The target is a RidA family protein from Cellvibrio.

Target sequence: MHKLLLMACLLTATGSFASDSNSIKRHELGSWERDIGYSGITEVNNQLYVSGVACSGKTMEEAVKSCYTNIQDILKKFNLTSEQIIKETIYTTDIDALIKVIPTRKSFFKPGQYPAATWVQVSRLYDPEHLLEVELIVQRN

Starting nanobody, numbered sequentially: DVQLQASGGGSVQAGGSLRLSCVASQNLSNSPSMGWYRQVPGSQRERVALIDFNKIEYAGSVEGRFTISRDNAKNSIYLQMNNLKPEDSAVYYCRAFGAGQYWGQGTQVTVSS

Predicted complex (target, then binder):
Amino acid sequence: MHKLLLMACLLTATGSFASDSNSIKRHELGSWERDIGYSGITEVNNQLYVSGVACSGKTMEEAVKSCYTNIQDILKKFNLTSEQIIKETIYTTDIDALIKVIPTRKSFFKPGQYPAATWVQVSRLYDPEHLLEVELIVQRN
Amino acid sequence: DVQLQASGGGSVQAGGSLRLSCVASQNLSNSPSMGWYRQVPGSQRERVALIDFNKIEYAGSVEGRFTISRDNAKNSIYLQMNNLKPEDSAVYYCRAFGAGQYWGQGTQVTVSS
Repeated sequence: MHKLLLMACLLTATGSFASDSNSIKRHELGSWERDIGYSGITEVNNQLYVSGVACSGKTMEEAVKSCYTNIQDILKKFNLTSEQIIKETIYTTDIDALIKVIPTRKSFFKPGQYPAATWVQVSRLYDPEHLLEVELIVQRN
Repeated sequence: DVQLQASGGGSVQAGGSLRLSCVASQNLSNSPSMGWYRQVPGSQRERVALIDFNKIEYAGSVEGRFTISRDNAKNSIYLQMNNLKPEDSAVYYCRAFGAGQYWGQGTQVTVSS
């Protein structure tokens, strides 16, 4: 006489893992960031949140060239291109001067490969020596 | 607090050279913006030379004649001033900027014709 073995169902066979979307990577671009209390870049869910790149110059055109050259250098360090910028926010103390140099800023991007953009005038940047500050969100593929 | 001490001013004939020094009480690597400024009595302080993160900028009136440099090991910035002109006569101030704004005491530069 064979006794039927009752198989107990174990309800614990599938574990839930914490989402990696809560894992924040922090990249330092310079030691002053620790002293002030910010990160040059934070990264989560394959997106890089780039702290404002602040720039000076004798003219708005020089300041824009300086900013976007520095942005290119930052992107290159992370193996990224301007095509991967999905959001650009520009804070400036002189919006009329910025508008006059649209061709200079536009030349940083490939035709048809422009980010979502906001450009605004503010009364003051963190350092009054600066003419503009560019904040970015960048997508890894 | 960062304390800045500027030195190296003096009197010189036109065409001469001076080197200004600015020594910080704390590590300058935490000051992403550093510069030299000058002021003539009755005028606003003007920027002469700036190290801003990794970029160097000069006022047009001094470009090619003045050189700013930084030595983080000595917590110092310098201004080499060559081919000095009477219009370069001013009180020169060093500045550091990061978590705060800090100014050195001025050093007088006088250029006689």

All structures and binding outcomes here are computed, so experiments might show something different.

Trial 1. E57Y, F97L and A99I: keep or toss, for predicted binding?

Result: Either. Predicted binding is about the same, and the starting nanobody remains the working design. In the binder's CDR2, Tyr57 gives up glutamate's hydrogen bonds to target Ser56 and Gly57, while framework Arg47 gains backbone bonds to target Gly57 and Glu129, perhaps compensating. In CDR3, Leu97 rests on target Tyr126 and Asp127 as phenylalanine did, and Ile99 stays peripheral.

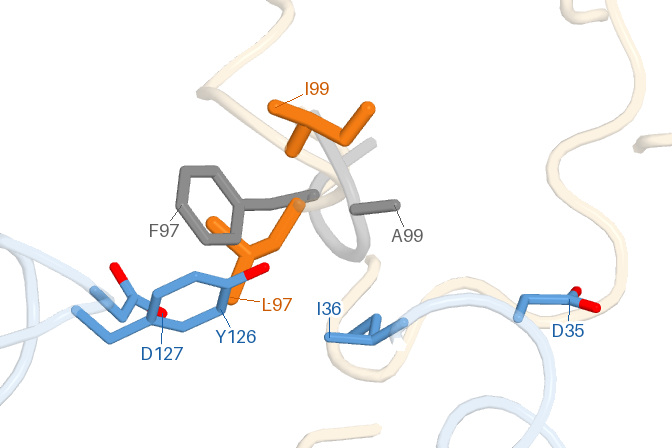
F97L and A99I, with old side chains gray, new ones orange, and target Asp35, Ile36, Tyr126 and Asp127 blue. In every panel, a dashed line is a polar contact in that particular model; the text follows the consensus of the predictions, so the two can differ.

Trial 2. Are F53Y, K55G and E57Y a predicted upgrade over the working design?

Result: No, a large predicted downgrade. Beforehand, binder Phe53 lies against target Trp32, while binder Lys55 and Glu57 hydrogen-bond to target Ser66 and Ser56, respectively. The variant cannot be placed reliably, so contacts cannot show which edit matters.

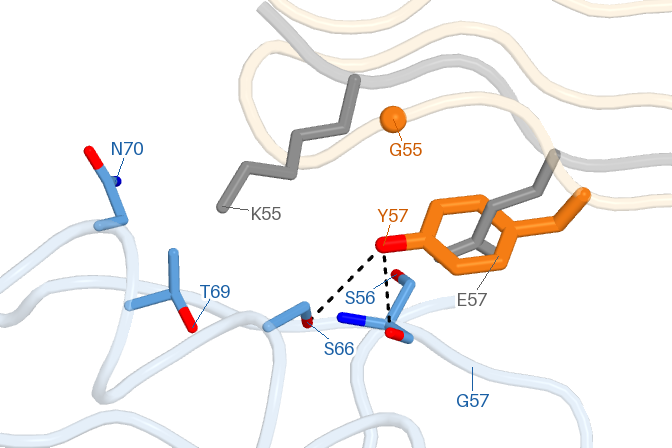
E57Y and K55G beside target Ser56, Gly57 and Ser66.

Trial 3. What would you expect P32Y to do to binding strength?

Result: Probably weaken it greatly. Pro32, in the binder's CDR1, sits against Trp32 on a target helix. Tyrosine changes both side-chain size and backbone freedom, but with no dependable model of the complex, the cause is unclear.

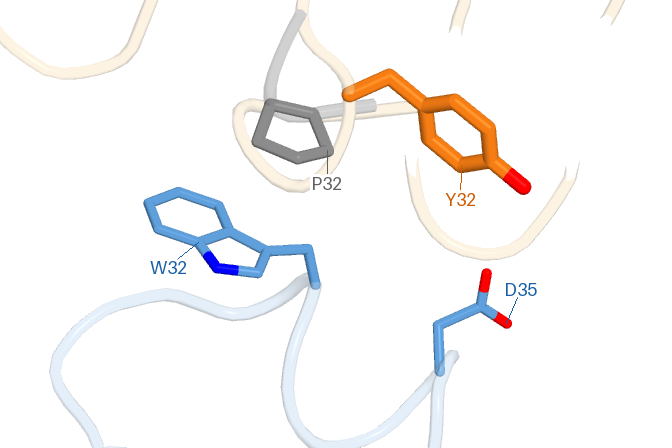
P32Y overlaid on the earlier pose, near target Trp32 and Asp35.

Trial 4. How do E57L and F97M alter the modelled interaction?

Result: The modelled interaction is enhanced, and both edits enter the working design. Binder Leu57 lies against target loop residues Ser56 and Gly57, replacing hydrogen bonds with packing, and binder Met97 retains the contacts with target Tyr126 and Asp127. Binder Asn30 also gains a hydrogen bond to target Asp35. Leucine may be cheaper to bury than a charge, and flexible methionine may fit more easily, but neither edit is tested alone.

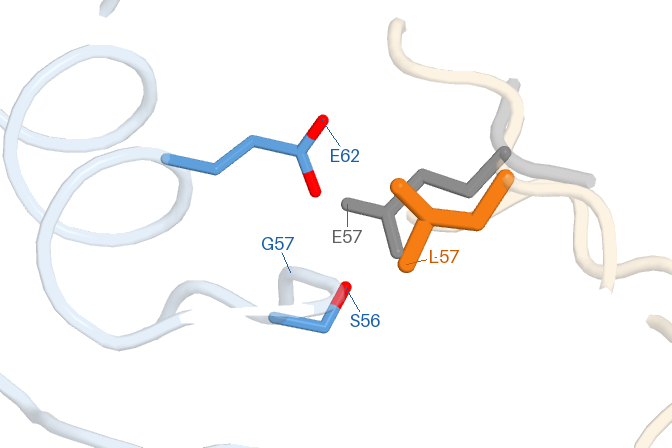
E57L beside target Ser56, Gly57 and Glu62.

Trial 5. Is predicted binding preserved with S31F, P32Y and F53Y?

Result: Preserved and improved, by prediction, so all three are carried forward. Where proline met only target Trp32, binder Tyr32 also reaches target Ile36, Tyr126, Asp127 and His130, hydrogen-bonding to the aspartate. It thus spans a helix and a loop. Binder Tyr53 keeps target Trp32 and adds Ala54 and His130, while binder Phe31 only grazes that tryptophan. Since P32Y alone fares badly, its value seems to depend on the surrounding binder residues.

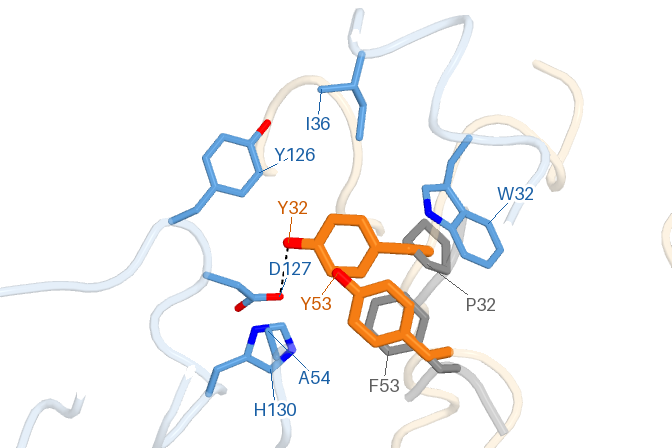
P32Y and F53Y among target Trp32, Ile36, Ala54, Tyr126, Asp127 and His130.

Trial 6. Q101M: keep or toss, for predicted binding?

Result: Keep; predicted binding improves, and Met101 joins the working design. In the binder's CDR3, Gln101 hardly reaches target Pro128, whereas methionine settles against it. A nonpolar side chain plausibly suits the proline ring better than an amide does. Binder Leu50 also picks up contact with target Glu129.

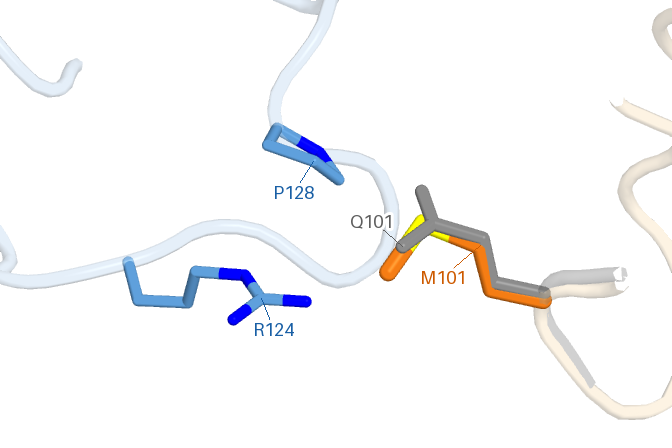
Q101M beside target Arg124 and Pro128.

Trial 7. Are S29D, S33W and Y53R a predicted upgrade over the working design?

Result: No, a steep predicted downgrade. In the working design, the backbone of Ser29 bonds to target Ser31 and Trp32, binder Ser33 skims target Asp127, and binder Tyr53 leans on target Trp32 and His130. New charges and bulk may disrupt this patch, but the variant has no trustworthy placement to confirm that.

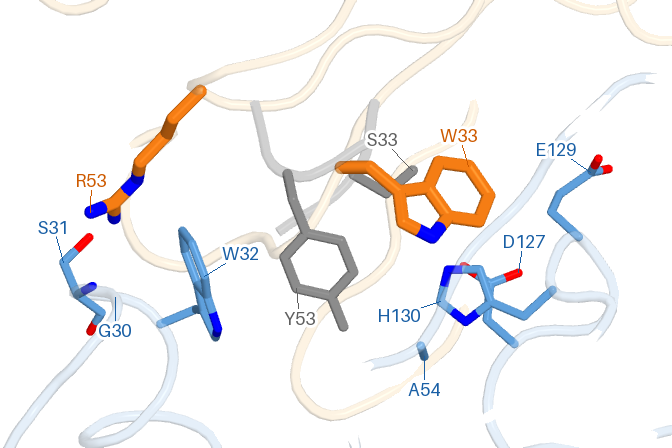
Y53R and S33W overlaid on the earlier pose, near target Trp32, Asp127 and His130.

Trial 8. What would you expect D52T and G98L to do to binding strength?

Result: Probably weaken it sharply. Binder Asp52 hydrogen-bonds to target Ser56 and His130, while threonine merely touches the histidine. Those bonds may be worth more than relief from the like charge of nearby target Asp127. Binder Leu98 keeps glycine's backbone bond to target Tyr126, but binder Tyr32 switches its hydrogen bond from target Asp127 to His130. Either edit could be responsible.

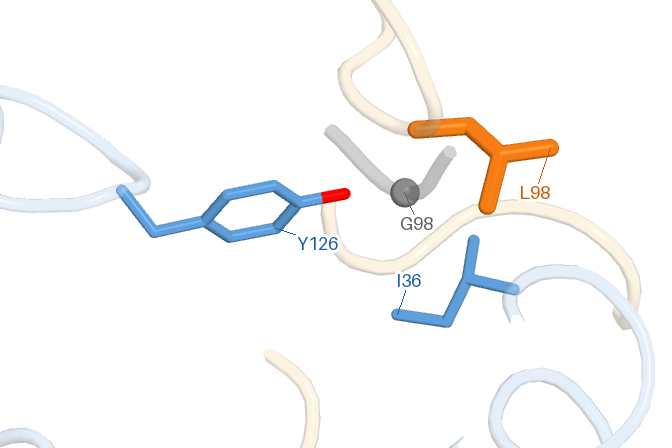
G98L beside target Ile36 and Tyr126.

Trial 9. How do M97L and A99V alter the modelled interaction?

Result: The modelled interaction is greatly diminished. Binder Val99 keeps alanine's contact with target Ile36, adding target Asp35 and a backbone bond to Tyr126. However, binder Leu97 loses methionine's packing against target Tyr126, and binder Tyr32 loses its bond to target Asp127 and its contact with His130. These losses appear to outweigh the gains.

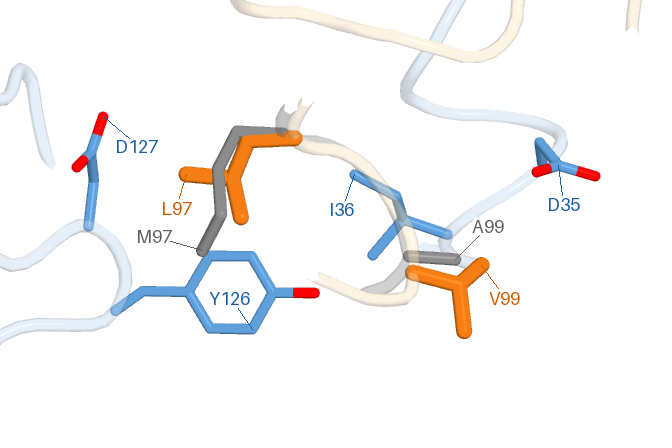
A99V and M97L beside target Asp35, Ile36, Tyr126 and Asp127.

Trial 10. Is predicted binding preserved in the Y32Q variant?

Result: No, predicted binding is reduced. Binder Gln32 holds on to target Trp32 but none of tyrosine's other partners. A new hydrogen bond from binder Ser33 to target Asp127 apparently cannot replace the broad surface of the ring.

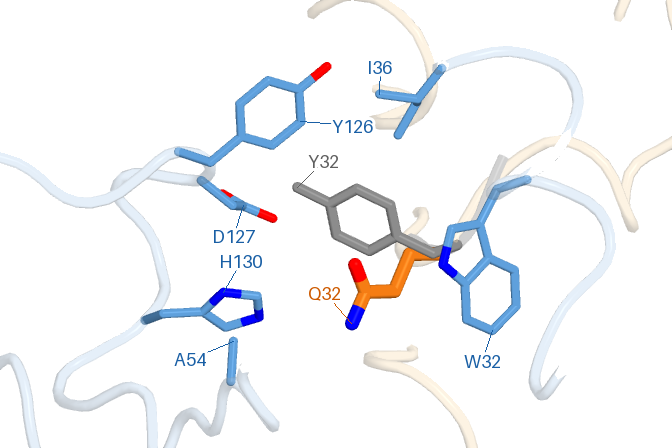
Y32Q among target Trp32, Ile36, Tyr126, Asp127 and His130.

Trial 11. R95S: keep or toss, for predicted binding?

Result: Toss; predicted binding worsens substantially. Arg95, in the binder's CDR3, forms a salt bridge with target Asp127, whereas short, neutral serine makes no lasting contact. Binder Asn30 and Met101 also come away from target Asp35 and Pro128, respectively. The target's acidic loop seems to need a positive partner.

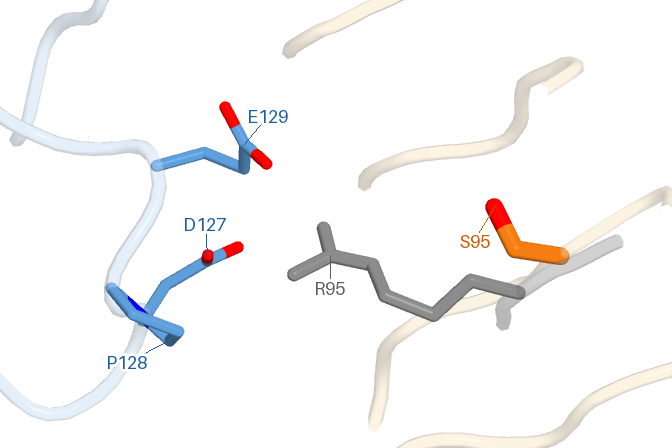
R95S beside target Asp127, Pro128 and Glu129.

Trial 12. Are D52F, M97L and A99V a predicted upgrade over the working design?

Result: No, a major predicted downgrade. No convincing bound arrangement emerges. Phenylalanine cannot supply binder Asp52's hydrogen bonds to target Ser56 and His130, but the other two edits already fare poorly together, so the share due to D52F is unknown.

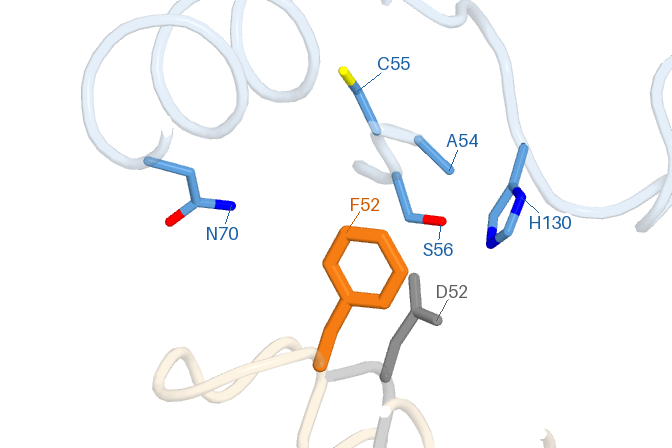
D52F beside target Ala54, Ser56 and His130.

Trial 13. What would you expect F31S, Y53F and M97L to do to binding strength?

Result: Probably weaken it severely. The edited residues previously meet target Trp32, Tyr126, Asp127 and His130, and their new contacts are uncertain. Binder Tyr32 is again accompanied by Ser31 and Phe53, as in trial 3, suggesting that it needs support, although M97L confounds the comparison.

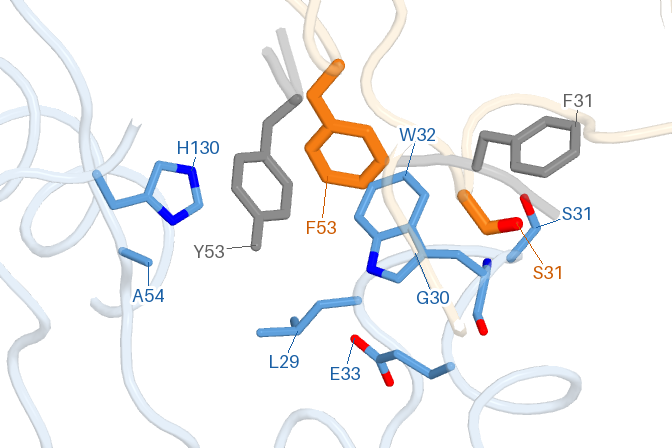
Y53F and F31S overlaid on the earlier pose, near target Ser31, Trp32, Ala54 and His130.

Trial 14. How does F31A alter the modelled interaction?

Result: The modelled interaction is strongly diminished. Binder Phe31 only brushes target Trp32, yet the alanine variant has no reliable binding position. Direct contacts do not explain this; the ring may help shape CDR1.

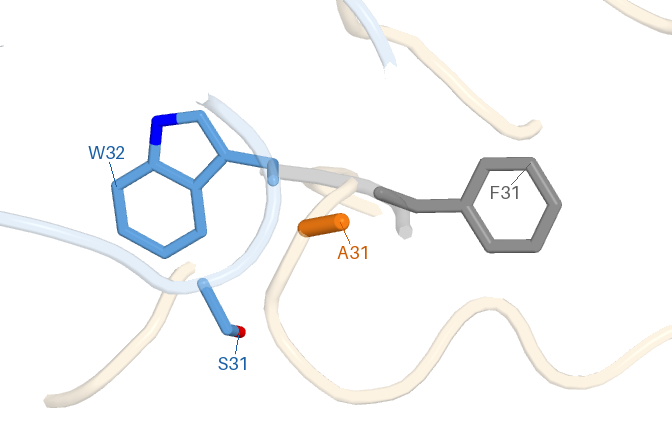
F31A overlaid on the earlier pose, near target Ser31 and Trp32.

Trial 15. Is predicted binding preserved in the R95H variant?

Result: No, predicted binding is much reduced. Like serine, binder His95 loses the salt bridge to target Asp127, despite a new bond elsewhere between binder Lys55 and target Asn70. Histidine is shorter than arginine and mostly neutral, so it probably lacks both the reach and the charge.

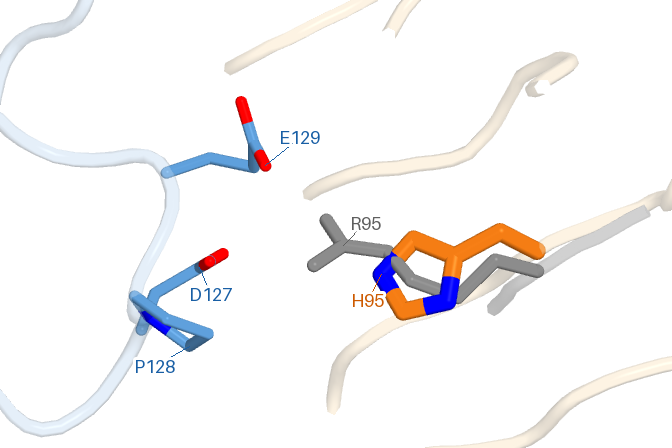
R95H beside target Asp127, Pro128 and Glu129.

Trial 16. Y32A: keep or toss, for predicted binding?

Result: Toss; predicted binding worsens. Binder Ala32 touches only target Trp32, giving up the hydrogen bond to target Asp127 and the wider packing. With glutamine behaving similarly, tyrosine's span from helix to loop looks like the useful feature.

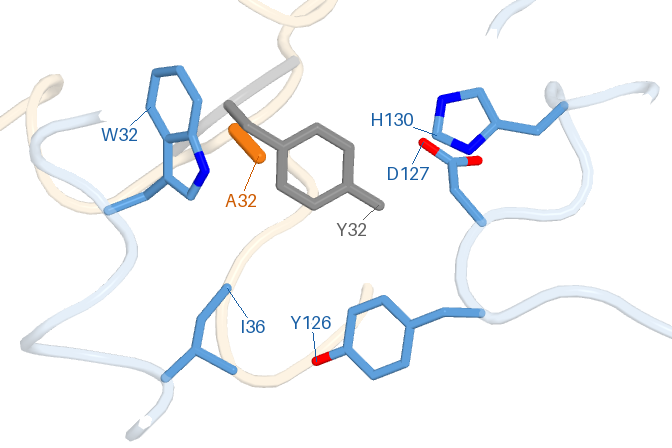
Y32A among target Trp32, Ile36, Tyr126, Asp127 and His130.

Trial 17. Are S29R, N30T and F31R a predicted upgrade over the working design?

Result: No, a large predicted downgrade. This stretch of the binder's CDR1 previously runs along target Ser31, Trp32 and Asp35, and the variant's placement is unresolved. Losing binder Phe31 may be enough, given F31A, but the other edits could contribute.

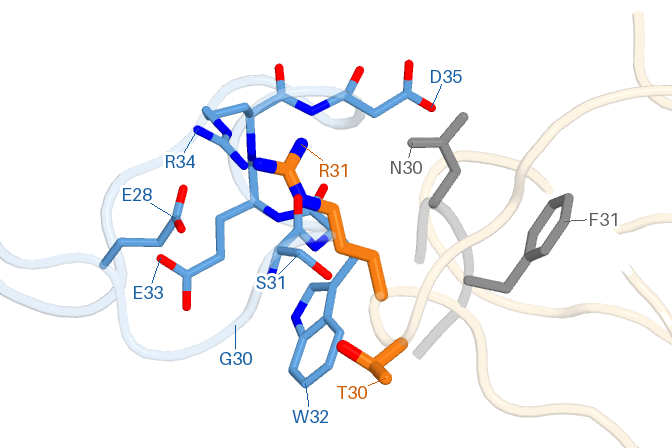
N30T and F31R overlaid on the earlier pose, near target Ser31, Trp32, Arg34 and Asp35.

The best design is the working design from trial 6. It carries S31F, P32Y, F53Y, E57L, F97M and Q101M, and is predicted to bind far better than the start.

Final sequence: DVQLQASGGGSVQAGGSLRLSCVASQNLSNFYSMGWYRQVPGSQRERVALIDYNKILYAGSVEGRFTISRDNAKNSIYLQMNNLKPEDSAVYYCRAMGAGMYWGQGTQVTVSS

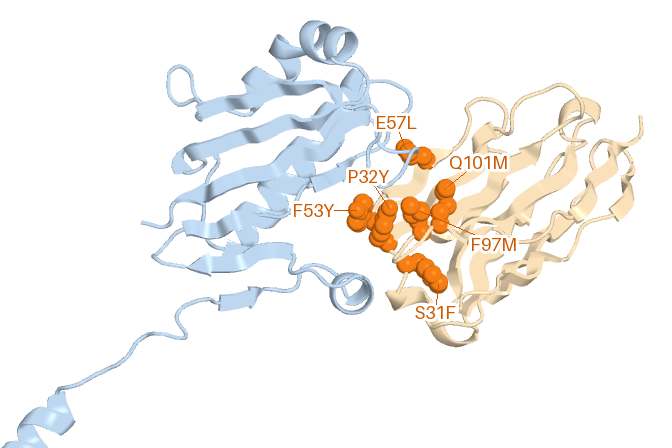
The final complex, with the target pale blue, the binder pale orange and the changed side chains as orange spheres.

The predictions favor a binder that links the target's helical Trp32 and Ile36 to its loop from Tyr126 to His130. On the binder, that means tyrosine at 32, accompanied by aromatic Phe31 and Tyr53. A long, positive side chain at binder position 95 pairs with target Asp127, and nonpolar methionine at 101 suits target Pro128.

Binder Leu57 and Met97 are favored as a pair, and Asp52 supplies hydrogen bonds, though none is tested alone. Framework Tyr37 and Arg47 engage target Glu129, and framework Glu63 pairs with target Lys58; these are never edited.

The predictions argue against removing the binder's Arg95, shrinking its Phe31 or Tyr32, introducing Tyr32 without its companions, or combining M97L with A99V or D52T with G98L. Combinations that add charges around the target's Trp32 also fare poorly.